Mutations in a minibinder against SarZ

The target was the HTH-type transcriptional regulator SarZ.

Target sequence: MNQRENTFSVERPEDSLGFLLWQVTNLWQREIKKALEQYGLTHSQFVLMASIHWLTIHNKEVTQILLSNHTKIDPMTTSTVLRTLQQKDLIQRQEHLTDTRAKTVGLTNEGKKIIKKAVLTVETFDIDFFSALDSKTTDFSKNLQTLLLPK

Starting binder sequence: MSEKEELIEMLEEIIKVAKIRRADAQVVSSIYMLMMRVKDSLSYDDLEDIYEYLAYFYKDQASKFTDEELELIKKALKLLIKFLKEFKEKANQ

A model of the two together, with the target as the first chain:
């Protein structure tokens, strides 16, 4: 059997940053999904509800485009998930049809109760998951923030 | 020309100018996809989403557009409000 040329720029799959990111993201999301099952939430539902809560307590007027930009979830997926959350009576939307402004989004009382519990569950898991980085957690966070910068 | 046809023509022009002005590309793409669905069948949810995306252009990305382009977006928003109110009236019957 003739030796094949290596198509890849790396000698091992664990030397590929993109593949590592894919693997870590899948592990992290799989465990978050399990943790959220007790609340009847998908990961995207949790992220949007937590973001509504965060932005609200920081005195922001919450719209679905602001949520899309804040979470990096695309606009159409954001809209679909918000409609599901509204159908579950976990969020409400205020209409502004008389002045061409976007609708504002808020949690219902039930949504607030659920998200406060779910945030604690997720934060506890995240502390454990990222503890493997030990003293390098701050540098990891700074590197992720650098990747989020435009261009 | 029907109001639906008028809305579609306005949306086509808005998509064109938004691309030229380099408005938010994900929002432009979303408007295009929703416009194609509205051509086939009017939907409250699709019209509501188009409204939200145009309101974002009109308020948050206003500086990217000329005054004439902003007036076009405003006219489309007003027509969308009319459609959305009509849907609400039917739902209450």
């Amino acid at each position: 059997m003739n030796q094949r040329e290596n198509t890849f720029s790396v000698e091992r799959p664990e030397d590929s940053l993109g593949f590592l990111l894919w693997q870590v993201t899948n592990l992290w999301q799989r465990e978050i999904k399990k943790a959220l099952e007790q609340y009847g939430l998908t990961h995207s539902q949790f992220v949007l509800m937590a973001s509504i809560h965060w932005l609200t307590i920081h005195n922001k007027e919450v719209t679905q485009i602001l949520l899309s930009n804040h979470t990096k979830i695309d606009p159409m997926t954001t809209s679909t998930v918000l409609r599901t959350l509204q159908q579950k009576d976990l969020i409400q939307r205020q209409e502004h049809l008389t002045d061409t402004r976007a609708k504002t989004v808020g949690l219902t009382n039930e949504g607030k109760k659920i998200i406060k519990k779910a945030v604690l569950t997720v934060e506890t898991f995240d502390i454990d998951f990222f503890s493997a980085l030990d003293s390098k957690t701050t540098d990891f966070s700074k590197n992720l923030q650098t990747l989020l910068l435009p261009k | 020309m029907s109001e639906k046809e008028e809305l579609i023509e306005m949306l086509e022009e808005i998509i064109k100018v938004a691309k030229i002005r380099r408005a938010d590309a994900q929002v432009v793409s979303s408007i295009y996809m929703l416009m194609m669905r509205v051509k086939d069948s009017l939907s409250y949810d699709d019209l509501e989403d188009i409204y939200e995306y145009l309101a974002y252009f009109y308020k948050d990305q206003a500086s990217k557009f000329t005054d004439e382009e902003l007036e076009l977006i405003k006219k489309a928003l007003k027509l969308l409000i009319k459609f959305l109110k009509e849907f609400k009236e039917k739902a209450n019957q």

All structures and binding effects described here were predicted by a model, and experiments might show something different.

In the first round, the prediction for Y to H at position 51, in the binder's third helix, was a large gain in binding. The tyrosine had rested against target T100 and hydrogen-bonded to the backbone of R101. Histidine bonded instead to the backbone of target D99, a residue that binder I81 now touched as well. The smaller ring may have fitted this target loop better. The mutation was carried forward.

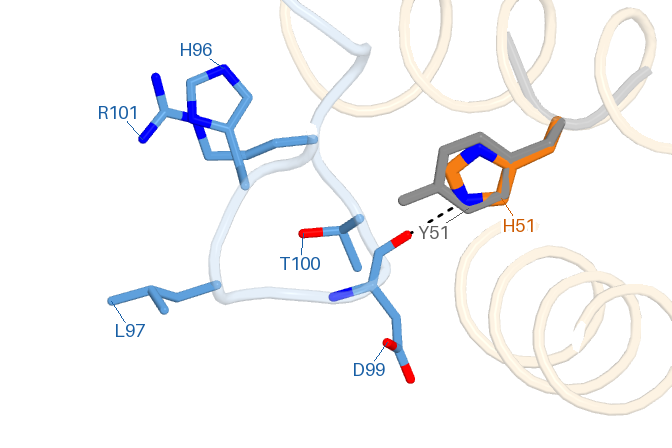
Y to H at position 51, with the old side chain gray, the new one orange, and target residues including D99, T100 and R101 blue. Only one of the repeated predictions is pictured each time, with dashes for its possible hydrogen bonds; the text goes by what most predictions agree on, which may be fewer bonds.

In the variant with Y to I at position 53, also in helix 3, the predicted interaction was about preserved. Tyrosine had touched target I65 and P75 and hydrogen-bonded to the P75 backbone, whereas isoleucine only grazed I65. New contacts of binder Q26 with target D74 and binder S30 with target P75 may have compensated. The mutation was set aside.

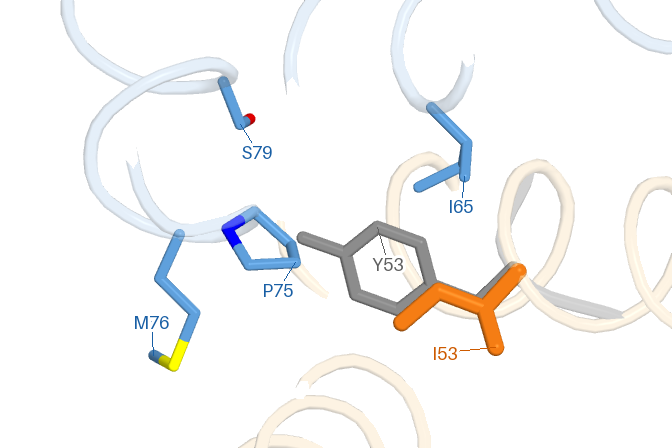
Y to I at position 53, with target I65, P75, M76 and S79.

Carrying I to H at position 81, in helix 4, the binder formed a modelled interaction that roughly matched that of the best design so far. Both side chains lay against target D99, suggesting that this contact did not require an aliphatic group. Isoleucine stayed.

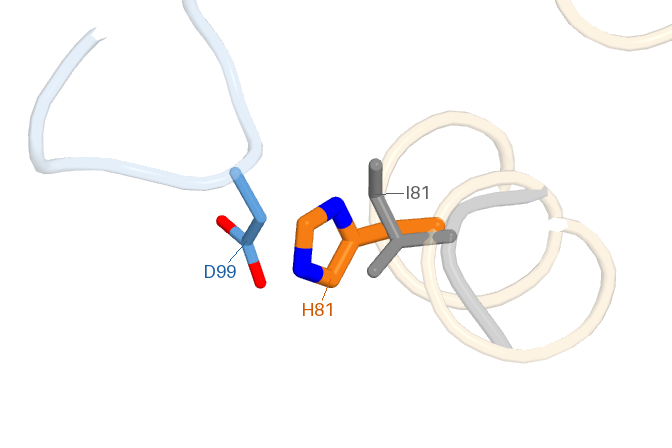
I to H at position 81, with target D99.

Introducing L to Y at position 34, in helix 2, together with L to S at position 77, in helix 4, brought a large decline in predicted binding. The new residues still met target M76 and T100, respectively, but binder Y58 lost its contact with T100. A bulky ring beside methionine or a small polar group beside threonine could each have fitted less well than leucine. This round could not separate the two, and neither was kept.

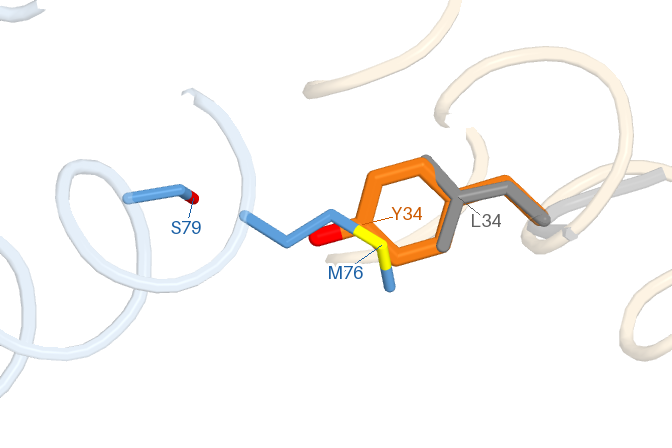
L to Y at position 34, with target M76 and S79.

The binding prediction for I to V at position 81 was essentially no change. Valine, one carbon smaller, only brushed target D99, and binder K59 lost its salt bridge to target E61. Neither contact therefore seemed to contribute much, and the best design so far stood.

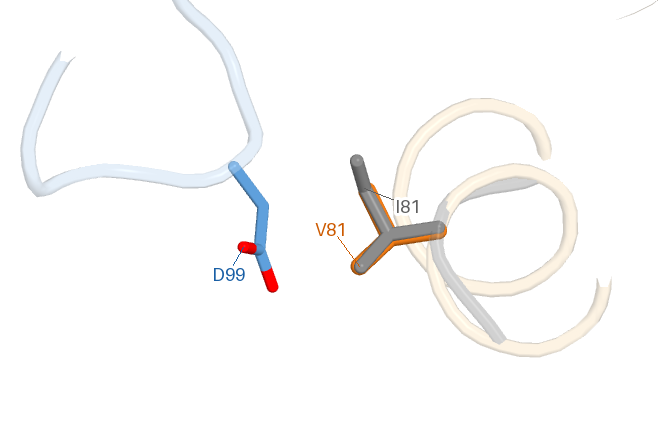
I to V at position 81, with target D99.

In the variant with H to R at position 51 and I to A at position 81, the computed interaction was weakened. Arginine kept the hydrogen bond to the backbone of target D99 and added one to that of R101, while alanine still touched D99. These contacts did not explain the loss, which could not be assigned to either mutation alone. Both were dropped.

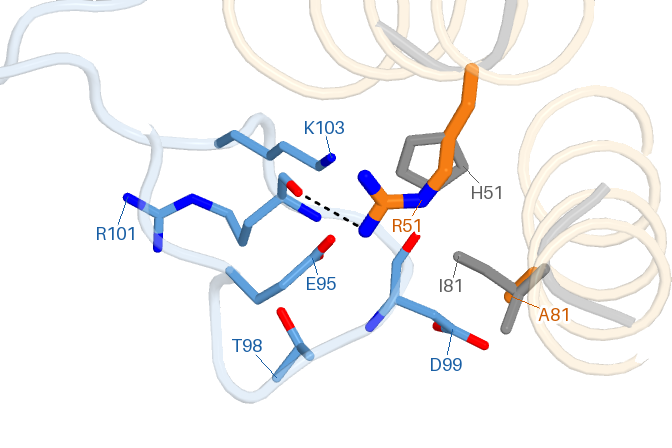
H to R at position 51 and I to A at position 81, with target residues including D99 and R101.

With L to F at position 34, the binder's predicted interaction was weaker than that of the best design so far. Phenylalanine met target M76 as leucine had. Elsewhere, binder Y53 lost its hydrogen bond to the target P75 backbone, and binder Y56 gained one to target N69. An aromatic ring may have been too bulky here and shifted its neighbours, a reading consistent with the earlier tyrosine variant. Leucine was retained.

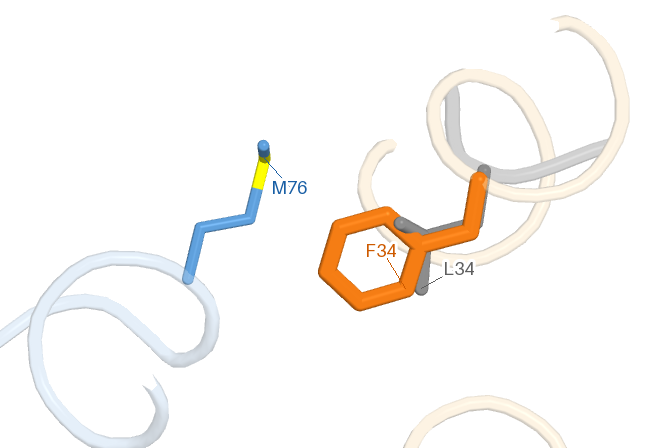
L to F at position 34, with target M76.

Introducing K to R at position 59, in helix 3, produced no real shift in predicted binding. Lysine had formed a salt bridge with target E61 while sitting near the positive target R101. Arginine gave up the bridge and lay against R101, so the like charges remained close. It was not adopted.

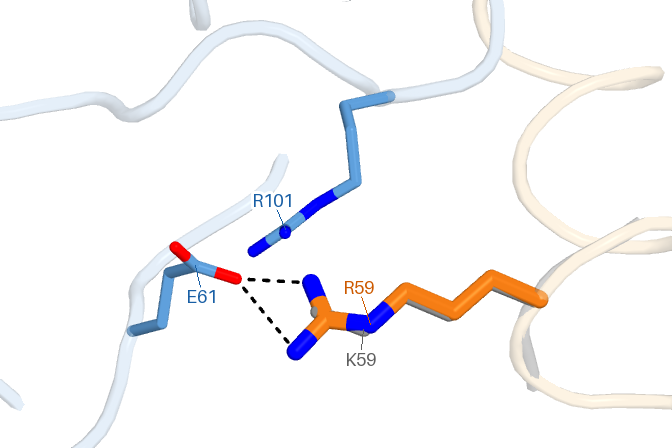
K to R at position 59, with target E61 and R101.

For L to N at position 77, the prediction was a large loss of binding. Asparagine still touched target T100, but binder H51 lost its hydrogen bond to the target D99 backbone and leaned on T100 instead. Together with the earlier serine variant, this suggested that a hydrophobic leucine helped seat the target loop in a way that polar replacements could not. Leucine stayed.

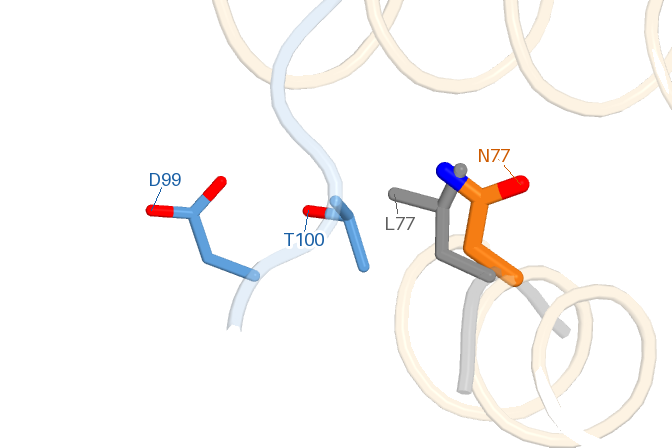
L to N at position 77, with target D99 and T100.

In the variant combining Y to I at position 53 with K to Y at position 59, the predicted interaction was strengthened. Isoleucine again made only glancing contact with target I65. Tyrosine at 59 traded the salt bridge to target E61 for a hydrogen bond to T100 and contact with T100 and R101, and it removed a positive charge from beside R101. Because the position 53 mutation had been neutral alone, the tyrosine probably supplied the gain, although it was not tested separately. Both mutations joined H51 in the new best design so far.

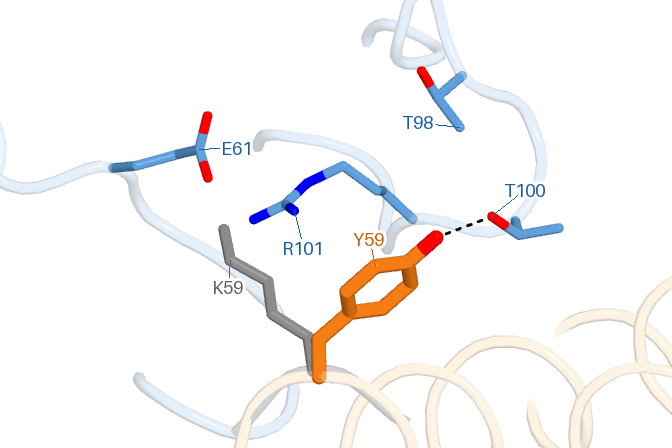
K to Y at position 59, with target E61, T98, T100 and R101.

Carrying D to N at position 45, in helix 3, and K to R at position 85, in helix 4, the binder was predicted to bind about as well as this new best design. Asparagine replaced the salt bridge to target R83 with a hydrogen bond and kept the backbone bond and close contact. Binder E48 and D49 also paired with R83, perhaps making this charge dispensable. Position 85 went from skimming target D99 to having no lasting contact. Neither mutation was kept.

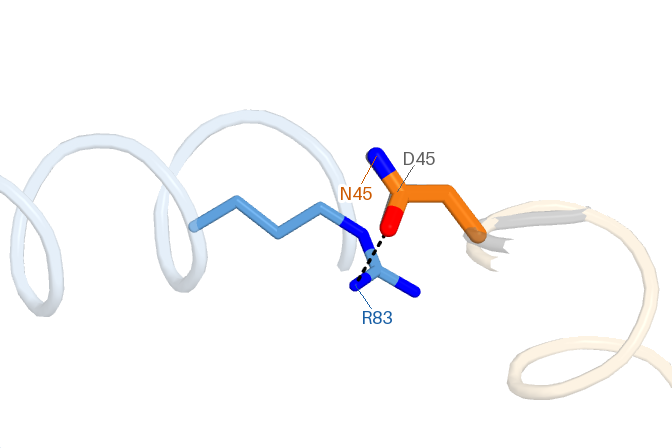
D to N at position 45, with target R83.

Introducing M to E at position 36, in helix 2, gave no appreciable shift in computed binding. Neither side chain engaged the target consistently, which probably explained why the added charge mattered little. Methionine remained.

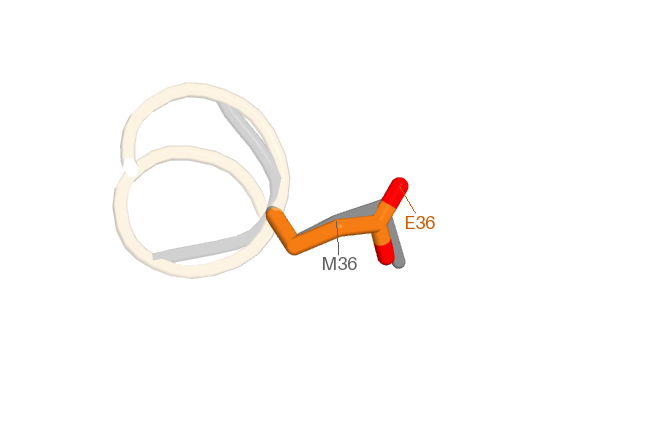
M to E at position 36, with no target residue near enough to be drawn.

The prediction for S to I at position 30, in helix 2, paired with I to H at position 81, was a large loss of binding. Residue 30 still touched target P75 and M76, while residue 81 kept target D99 but lost T100. Binder Q26 also parted from target D74, and binder A55 from target R101. Histidine at 81 had been tolerated in an earlier design, so crowding by the branched isoleucine at 30 was the likelier cause, though it was not isolated. Both mutations were discarded.

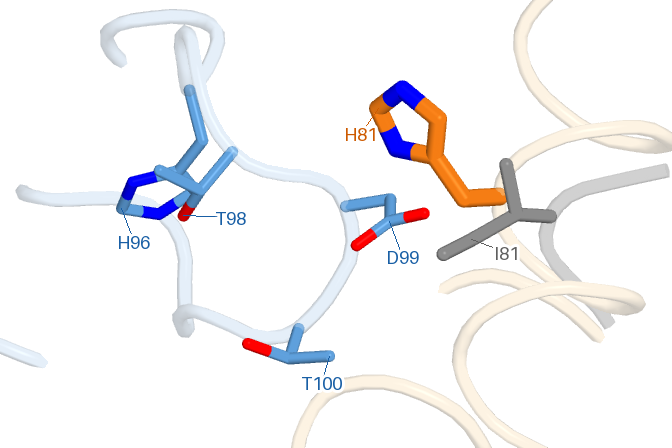
I to H at position 81, with target H96, T98, D99 and T100.

In the variant with I to V at position 81, now made alongside I53 and Y59, the modelled interaction was about preserved. Valine kept the contacts with target D99 and T100, and binder H51 gained one with T100. The smaller branched side chain seemed sufficient but offered no advantage, so isoleucine stayed.

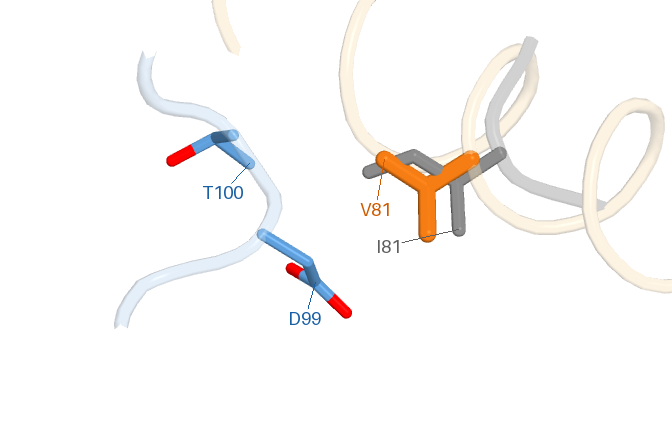
I to V at position 81, with target D99 and T100.

Carrying Q to M at position 26, in helix 2, and E to T at position 48, in helix 3, the binder formed a predicted interaction far weaker than that of the best design so far. Methionine kept the contacts with target D74 and P75 and added I73. Glutamate had formed salt bridges with target R83, R93 and K103, whereas the short, neutral threonine scarcely reached R83 and K103. Losing those bridges was the most plausible cause, although the mutations were not tested apart. Neither was kept.

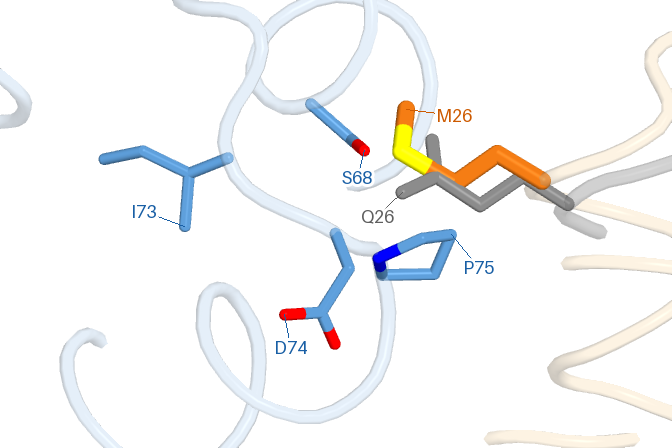
Q to M at position 26, with target S68, I73, D74 and P75.

The best design overall carried Y to H at position 51, Y to I at position 53 and K to Y at position 59, and it was predicted to bind far better than the starting design.

Final binder sequence: MSEKEELIEMLEEIIKVAKIRRADAQVVSSIYMLMMRVKDSLSYDDLEDIHEILAYFYYDQASKFTDEELELIKKALKLLIKFLKEFKEKANQ

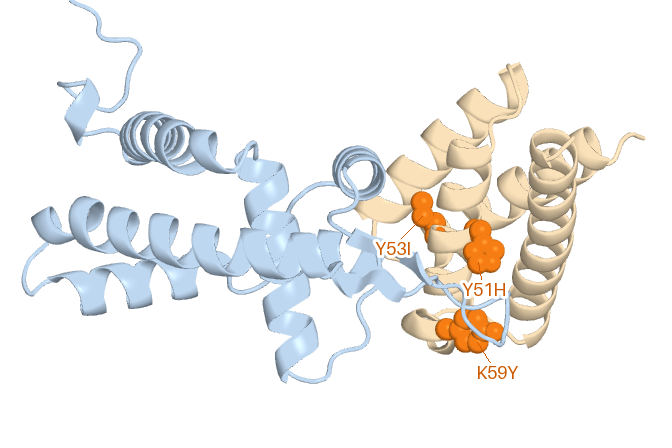
The whole final complex, with the target pale blue, the binder pale orange, and the side chains that differ from the start as orange spheres.

The predictions favored a binder that fitted closely around the target loop from D99 to R101. This meant histidine at position 51 to bond to the loop's backbone, hydrophobic leucine at 77 against target T100, and probably a neutral, hydrogen-bonding tyrosine at 59 in place of a positive charge beside target R101. They also appeared to favor acidic residues on helix 3 facing target R83, R93 and K103, especially glutamate at 48. Against target P75 and M76, they favored leucine at 34 and probably a small residue such as serine at 30.

Binder positions 36, 45, 53 and 85 tolerated the replacements tried, and 81 accepted valine or histidine as single mutations. The predictions argued against an aromatic ring at 34 and a polar residue at 77. Less certainly, since these came only in pairs, they argued against added bulk at 30, loss of the charge at 48, and arginine at 51 combined with alanine at 81.